Side-chain replacements in a nanobody modelled against a Caenispirillum glyoxalase-like protein

The target was a glyoxalase-like domain-containing protein from Caenispirillum, possibly represented here by a single domain. The site comprised a largely acidic helical face and the neighbouring strands, which presented both hydrophobic and charged side chains. The binder was a 113-residue nanobody (VHH), numbered sequentially along its chain rather than by an antibody convention.

Target sequence: MHVLKSWVRVFCDTKAAEDVIDFYRGLTGGELTLSYGYKERRVRMAGISSPNLSVMVVAGDAAARKPFESVRLTLEVDDLAAVEKAFTYIGGEVLERAEGALFVRHPDGTLAEYVRHGGSAKAAVPAAAADQDGGGAS

Starting nanobody: DVQLQASGGGSVQAGGSLRLSCVASQNVDTFYSVGWYRQVPGSQRERVALIDEVGTDYAGSVEGRFTISRDNAKNSIYLQMNNLKPEDSAVYYCRALGRRAYWGQGTQVTVSS

Structure prediction before any mutation:
């Protein structure tokens, strides 16, 4: 099990997403390398990768994105099943499972989205409403 | 590199309709988003309509009158413009956001009163 990449999350309205993506591409010199969404939650993710700063733009109307705003990290991993197994030893609480993603509380209370590496992640549609996160793919 | 070719502009009387087309050199479902922008000389480009995996979004000035759609089999994006008004006159551009932002050539829409 390896964490391959991490993204700092930033949040914006859907209408602002392309401008925010353009800003971080310009700031970092990076490219949009990861794209997915939580369709029923109407939230869209765009990962801009660069060597020194990688940014996950989380776009949705204010109400739609609010549950996602408590999630501080997006972590790309090589194997979601291995990550979940490792939690029995290192700690970590899976809050929700989605296709290609896990939403996890770390032992320090940090909330994180884990996504499978593949370059073509599609987020699953969340199975149930939670106080936080949307999880899900279609 | 990604190529976008926009067409379908023209002149129409107020209240009329036009359909813009944009053909991409690759499947349009591979982009984060695709959309239409417009620009009047001397002004900034404004976003008119956007479509991505989770839905569509429209500028308030066109909501209810314009409809964006895509046809993945034809690598195409469309903008159906109904009930056109003189203030809709502009050069219209399609945009696709992939690894970078890609822009089509403009197509002129002119709405006469």

All structures and effects on binding were computed, and should be read as plausible estimates rather than measurements. Each mutant was built on, and compared with, the best design up to that point, termed the template. All replacements were in the nanobody.

1. The first mutant carried Tyr32→Val/Asp52→Glu. Tyr32, in CDR1, lay against target Ile21, Leu32, Arg44 and Ala46, and its backbone hydrogen-bonded to Arg44. Asp52, in CDR2, only grazed that arginine. With the template as the baseline, the pair lowered predicted affinity and was discarded. No reliable binding arrangement emerged. Valine may have been too small to cover the patch beneath the aromatic ring, although the longer acid at position 52 could also have contributed.

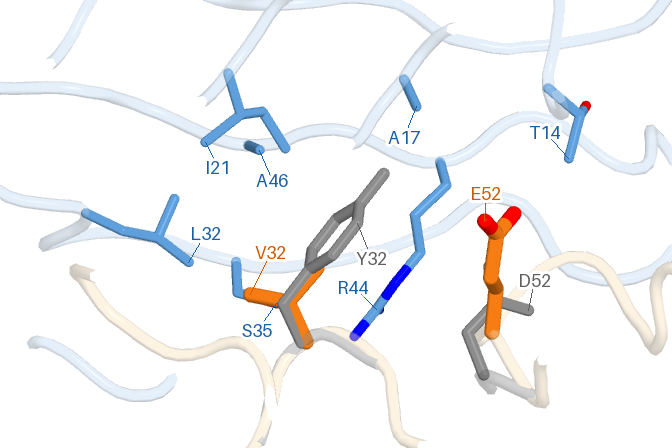
Tyr32→Val/Asp52→Glu overlaid on the template's pose near target Ile21, Leu32, Arg44 and Ala46, with old side chains in gray, new ones in orange and target residues in blue. Only one of the repeated predictions is pictured each time, with dashes for its possible hydrogen bonds; the text counts only contacts that most of the models share.

2. Tyr32→Phe/Gly55→Trp removed the hydroxyl from the same ring and added a large side chain in CDR2, where Gly55 had no persistent contact with the target. The computed outcome was a more stable complex, and this mutant became the template. Phe32 kept the tyrosine's contacts and also reached target Ala17. Trp55 hydrogen-bonded to target Thr14 and rested against Thr14, Arg42, Arg44, Ala59 and Gly60. Covering this additional surface with an indole was a plausible source of the gain, but neither replacement was tested alone.

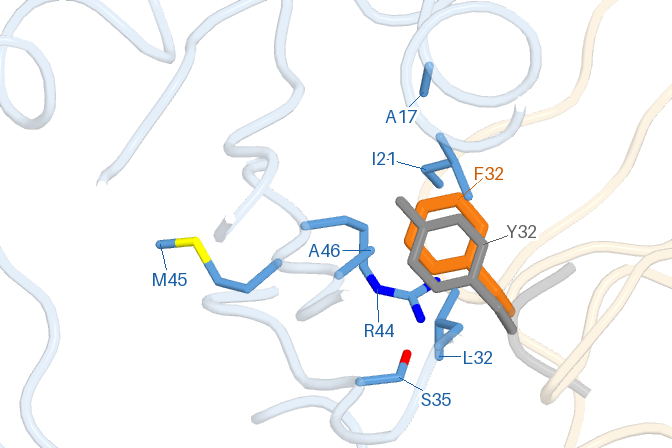
Tyr32→Phe beside target Ala17, Ile21, Leu32, Arg44 and Ala46.

3. Leu97→Ile/Arg99→Tyr altered CDR3. Leu97 contacted target Glu18 and Ile21, while Arg99 formed a salt bridge with target Glu31 and a main-chain hydrogen bond with target Leu32. Versus the template, this mutant was probably a much weaker binder, and it was dropped. It could not be placed on the target with confidence. Tyrosine removed the charge opposite Glu31, and isoleucine introduced branching next to the loop backbone; either could have been responsible.

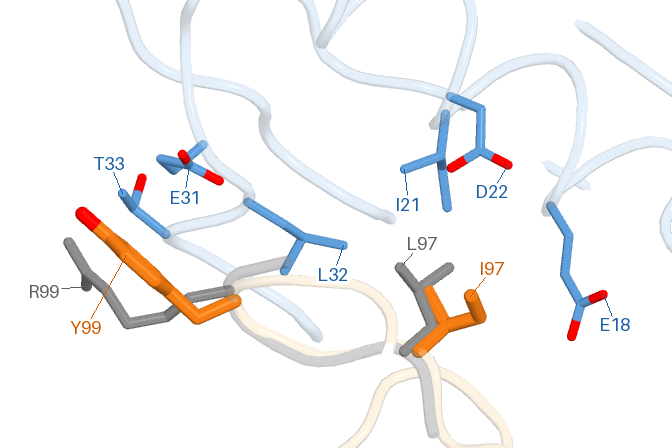
Leu97→Ile/Arg99→Tyr with target Glu18, Ile21, Glu31 and Leu32.

4. Leu97→Asn exchanged the leucine lying against target Glu18 and Ile21 for a small polar amide. Its predicted effect on binding was strongly favorable, and it was carried forward. The nanobody shifted on the target, and Asn97 hydrogen-bonded to target Arg25, as did the backbones of binder Gly98 and Arg99. Binder Asp52 now pressed against target Arg44, while framework Arg47 lost its salt bridge to target Glu18. An amide apparently suited this charged helical face better than a hydrocarbon and allowed the loop to engage Arg25.

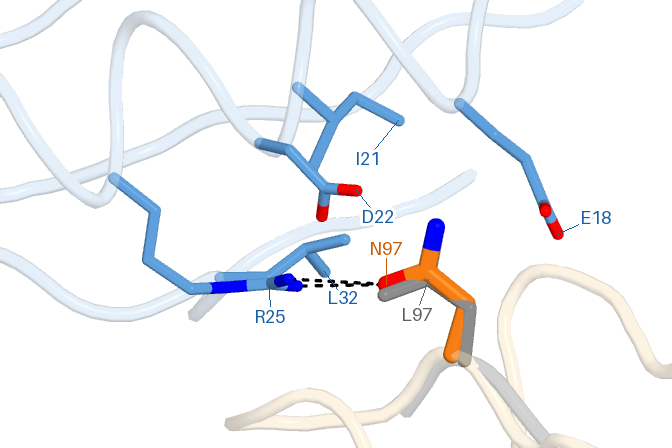
Leu97→Asn among target Glu18, Ile21, Asp22 and Arg25.

5. Arg95→Ala truncated a CDR3 residue that formed salt bridges with target Glu18 and Asp22 but also sat near the positive charge of target Arg25. The mutant's affinity probably sank far below that of the template, which was retained. No dependable pose was obtained. Pairing with the helical carboxylates seemed to be worth much more than any relief of repulsion from Arg25.

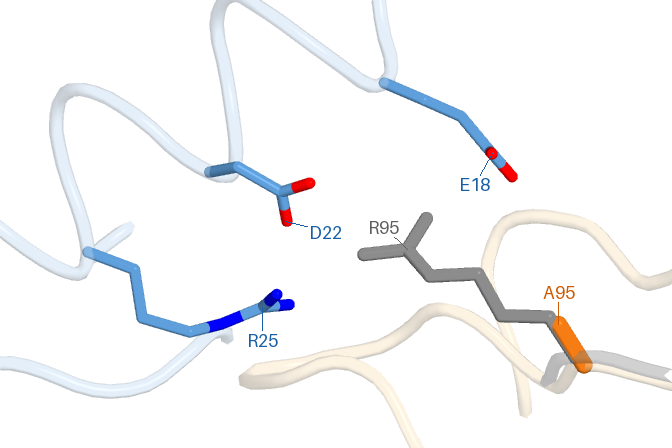
Arg95→Ala overlaid on the template's pose, with target Glu18, Asp22 and Arg25.

6. Ala101→Ile enlarged a CDR3 residue that had only marginal contact with target Arg25. It kept predicted affinity at about the baseline and was not adopted. Ile101 leaned on Arg25, and binder Phe32 gained contact with target Ala17. Binder Arg95 was no longer close to Arg25, but binder Arg47 lost its hydrogen bond to the backbone of target Lys15. These small changes may have offset one another.

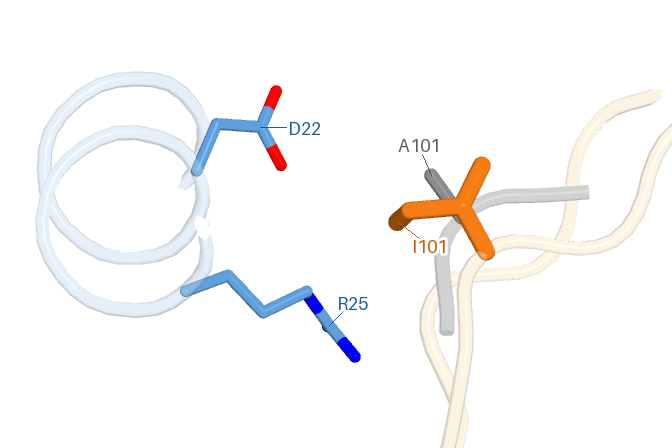
Ala101→Ile near target Asp22 and Arg25.

7. Arg95→Ile placed a branched hydrophobic residue where the arginine had bridged target Glu18 and Asp22. The modelled complex was greatly destabilized, and the template stood. As with alanine, the binding geometry was uncertain. The extra bulk did not compensate, presumably because isoleucine offered the carboxylates neither charge nor hydrogen-bond donors.

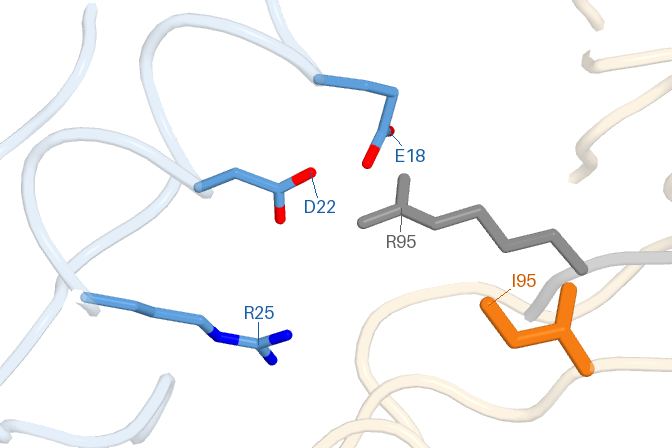
Arg95→Ile opposite target Glu18, Asp22 and Arg25.

8. Phe32→Tyr/Asp57→Tyr combined replacements in CDR1 and CDR2. Phe32 lay on target Ile21, Leu32, Arg44, Met45 and Ala46, and Asp57 formed a salt bridge with target Lys15. The mutant was probably about as good a binder as the template and was not kept. Tyr32 occupied much the same patch, whereas Tyr57 made no lasting contact. In a shifted pose, binder Trp55 reached target Lys15, and binder Arg47 traded its hydrogen bond to that residue for contact with target Glu18 and a salt bridge with Asp19. Binder Asp52 no longer packed against target Arg44. The new contacts may have made up for those lost, and either aromatic ring appeared acceptable at position 32.

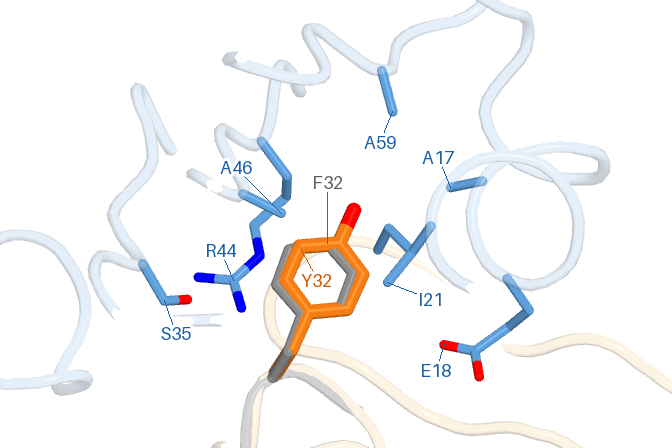
Phe32→Tyr with target Ala17, Ile21, Arg44 and Ala46.

9. Asp52→Ser/Gly98→Ser changed an aspartate that both packed against and charge-paired with target Arg44, and a CDR3 glycine whose backbone hydrogen-bonded to target Arg25. The computed effect on binding was unfavorable, and both replacements were set aside. Ser98 preserved the backbone bond, but Ser52 scarcely reached Arg44. Reduced contact with that arginine was a likely cause, although a cost from restricting the loop at position 98 could not be excluded.

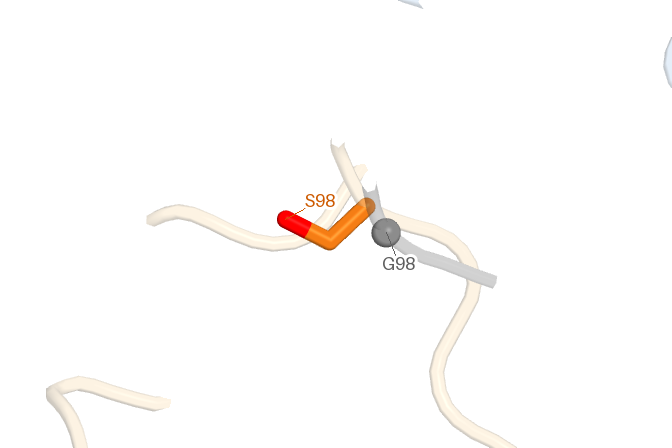
Gly98→Ser, with no target residue near enough to be drawn.

10. Val54→Trp/Gly98→Leu added bulk to two loops. Val54, in CDR2, touched target Lys39, Arg42 and Arg44, while Gly98 bound target Arg25 through its backbone. Affinity probably stayed level with the template, which remained in place. The pose moved, bringing Trp54 against target Gly37, Tyr38, Lys39, Arg42 and Val43, and Leu98 against Val125, Pro126 and Ala128 near the target's C-terminus. However, Gly98's bond to Arg25 was not retained by the leucine, and binder Glu53 lost its packing and salt bridge with target Arg44. New nonpolar contact thus appeared only to balance the lost polar interactions.

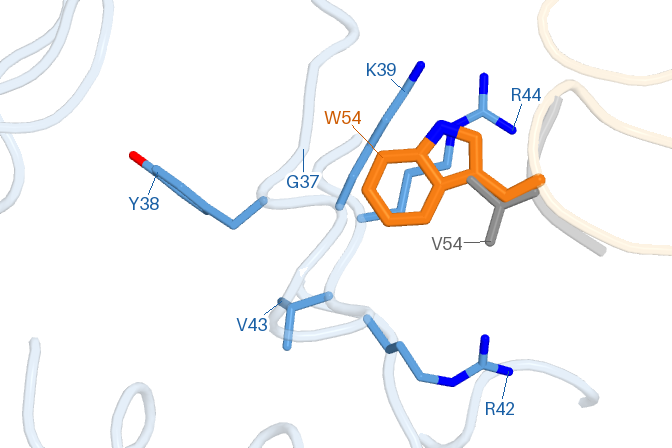
Val54→Trp, with the template overlaid on the new pose, beside target Gly37, Tyr38, Lys39, Arg42, Val43 and Arg44.

11. Asp52→Asn neutralized the residue that lay against target Arg44 and formed a salt bridge with it, while preserving its size. Relative to the baseline, it raised predicted affinity, and the mutant became the template. Asn52 still rested on Arg44, without the salt bridge. Binder Phe32 gained contact with target Ala17 and lost it with Leu32, and binder Asp57 ceased to pack against target Lys15. These contacts did not clearly explain the gain. Because binder Glu53 already paired with Arg44, an adjacent acid may have added little while being costly to shield from water.

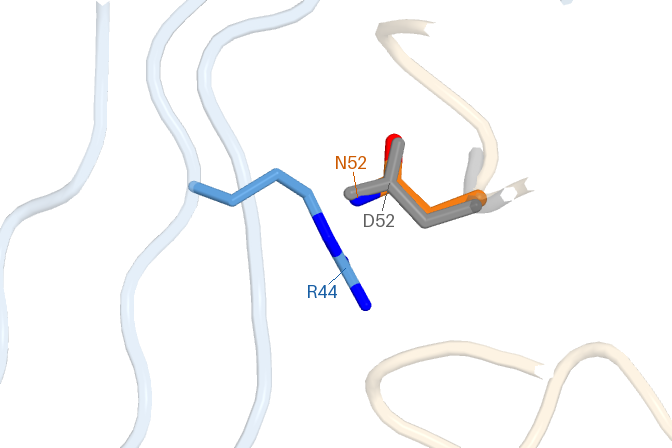
Asp52→Asn next to target Arg44.

12. Glu53→Asp shortened the CDR2 acid that ran alongside target Arg44 and paired with its charge. The predicted stability of the complex was essentially unchanged, and glutamate was retained. Asp53 lost the packing but formed salt bridges with both Arg44 and target Lys122, and binder Val54 gained contact with target Val43. Either length of acid seemed able to serve these flexible basic side chains.

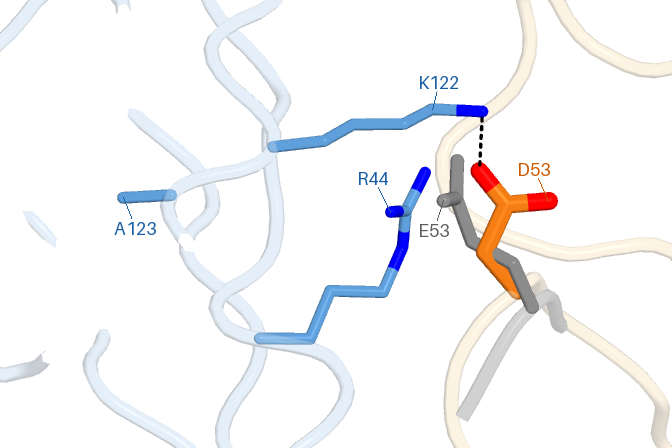
Glu53→Asp with target Arg44, Lys122 and Ala123.

13. Phe32→Arg put a charged side chain in place of the ring that covered target Ala17, Ile21, Arg44, Met45 and Ala46. This mutant was expected to bind far more weakly than the template and was rejected. Its position on the target was poorly defined. A guanidinium group was presumably ill suited to a mostly nonpolar patch bordered by another arginine, consistent with the preference for aromatic rings seen earlier.

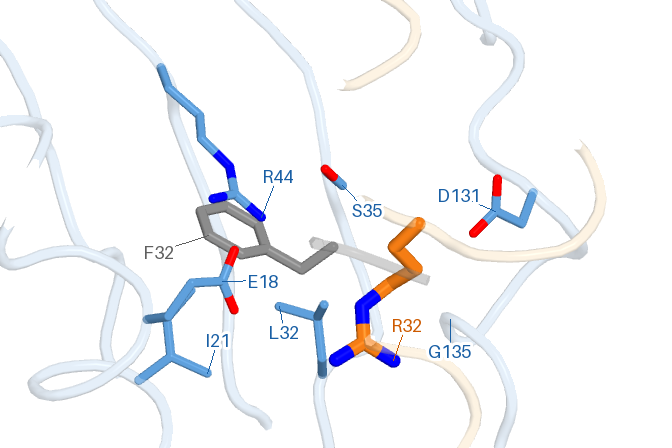
Phe32→Arg near target Glu18, Ile21, Leu32 and Arg44.

14. Arg95→Leu introduced another aliphatic residue at the position that paired with target Glu18 and Asp22. The predicted effect on binding was strongly unfavorable, so arginine was kept. Again, no credible pose was found. The similar results with alanine, isoleucine and leucine pointed to the loss of arginine's charged, hydrogen-bonding group rather than to any particular shape.

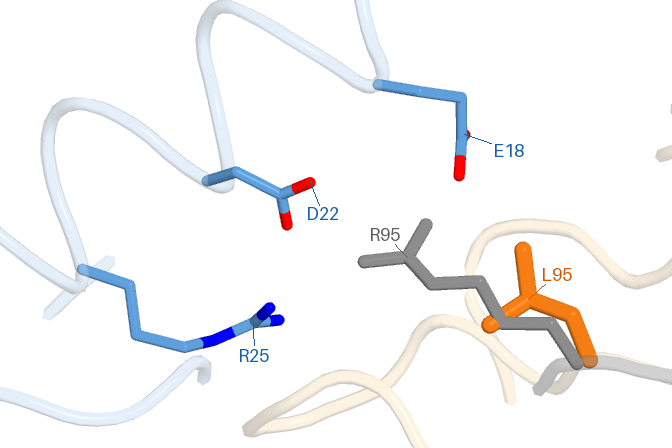
Arg95→Leu overlaid on the template's pose, facing target Glu18, Asp22 and Arg25.

15. Arg99→Leu replaced the CDR3 arginine that packed and charge-paired with target Glu31 and made a main-chain hydrogen bond to target Leu32. Affinity probably fell below that of the template, and the replacement was not retained. Leu99 kept the main-chain bond and touched target Thr33 but no longer engaged Glu31. The new contact was apparently a poor substitute for the salt bridge, whose removal may also have contributed to the earlier result with tyrosine.

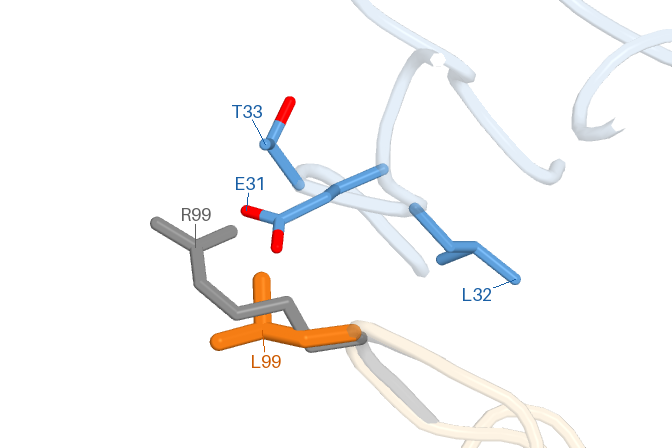
Arg99→Leu beside target Glu31, Leu32 and Thr33.

The best design was mutant 11, which carried Tyr32→Phe/Asp52→Asn/Gly55→Trp/Leu97→Asn. It was predicted to bind much better than the starting nanobody, although its modelled interface was of only moderate confidence.

Final nanobody: DVQLQASGGGSVQAGGSLRLSCVASQNVDTFFSVGWYRQVPGSQRERVALINEVWTDYAGSVEGRFTISRDNAKNSIYLQMNNLKPEDSAVYYCRANGRRAYWGQGTQVTVSS

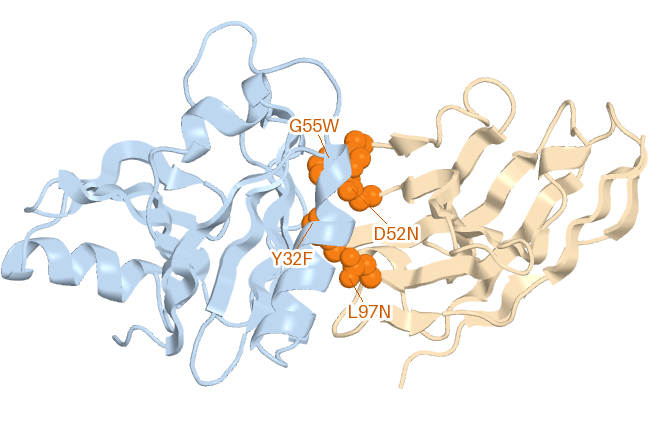
The whole final complex, with the target in pale blue, the nanobody in pale orange and side chains that differ from the start as orange spheres.

Overall, the predictions favored a binder that met the target's helix with charged and polar groups. Binder Arg95 was needed opposite target Glu18 and Asp22, and asparagine was much preferred to leucine at position 97, where it hydrogen-bonded to Glu18 and Arg25 in the final model. Arginine was favored at position 99 opposite target Glu31, which binder Arg100 also engaged. Around target Arg44, the predictions favored phenylalanine or tyrosine at binder position 32 over the Ile21 and Ala46 patch, a neutral amide at 52 and probably tryptophan at 55, with either acid acceptable at 53. They argued against aliphatic residues at 95, loss of the positive charge at 99 and arginine at 32, and less certainly against valine at 32 and glutamate or serine at 52. Added bulk at 54, 57, 98 or 101 brought no predicted benefit in the mutants examined.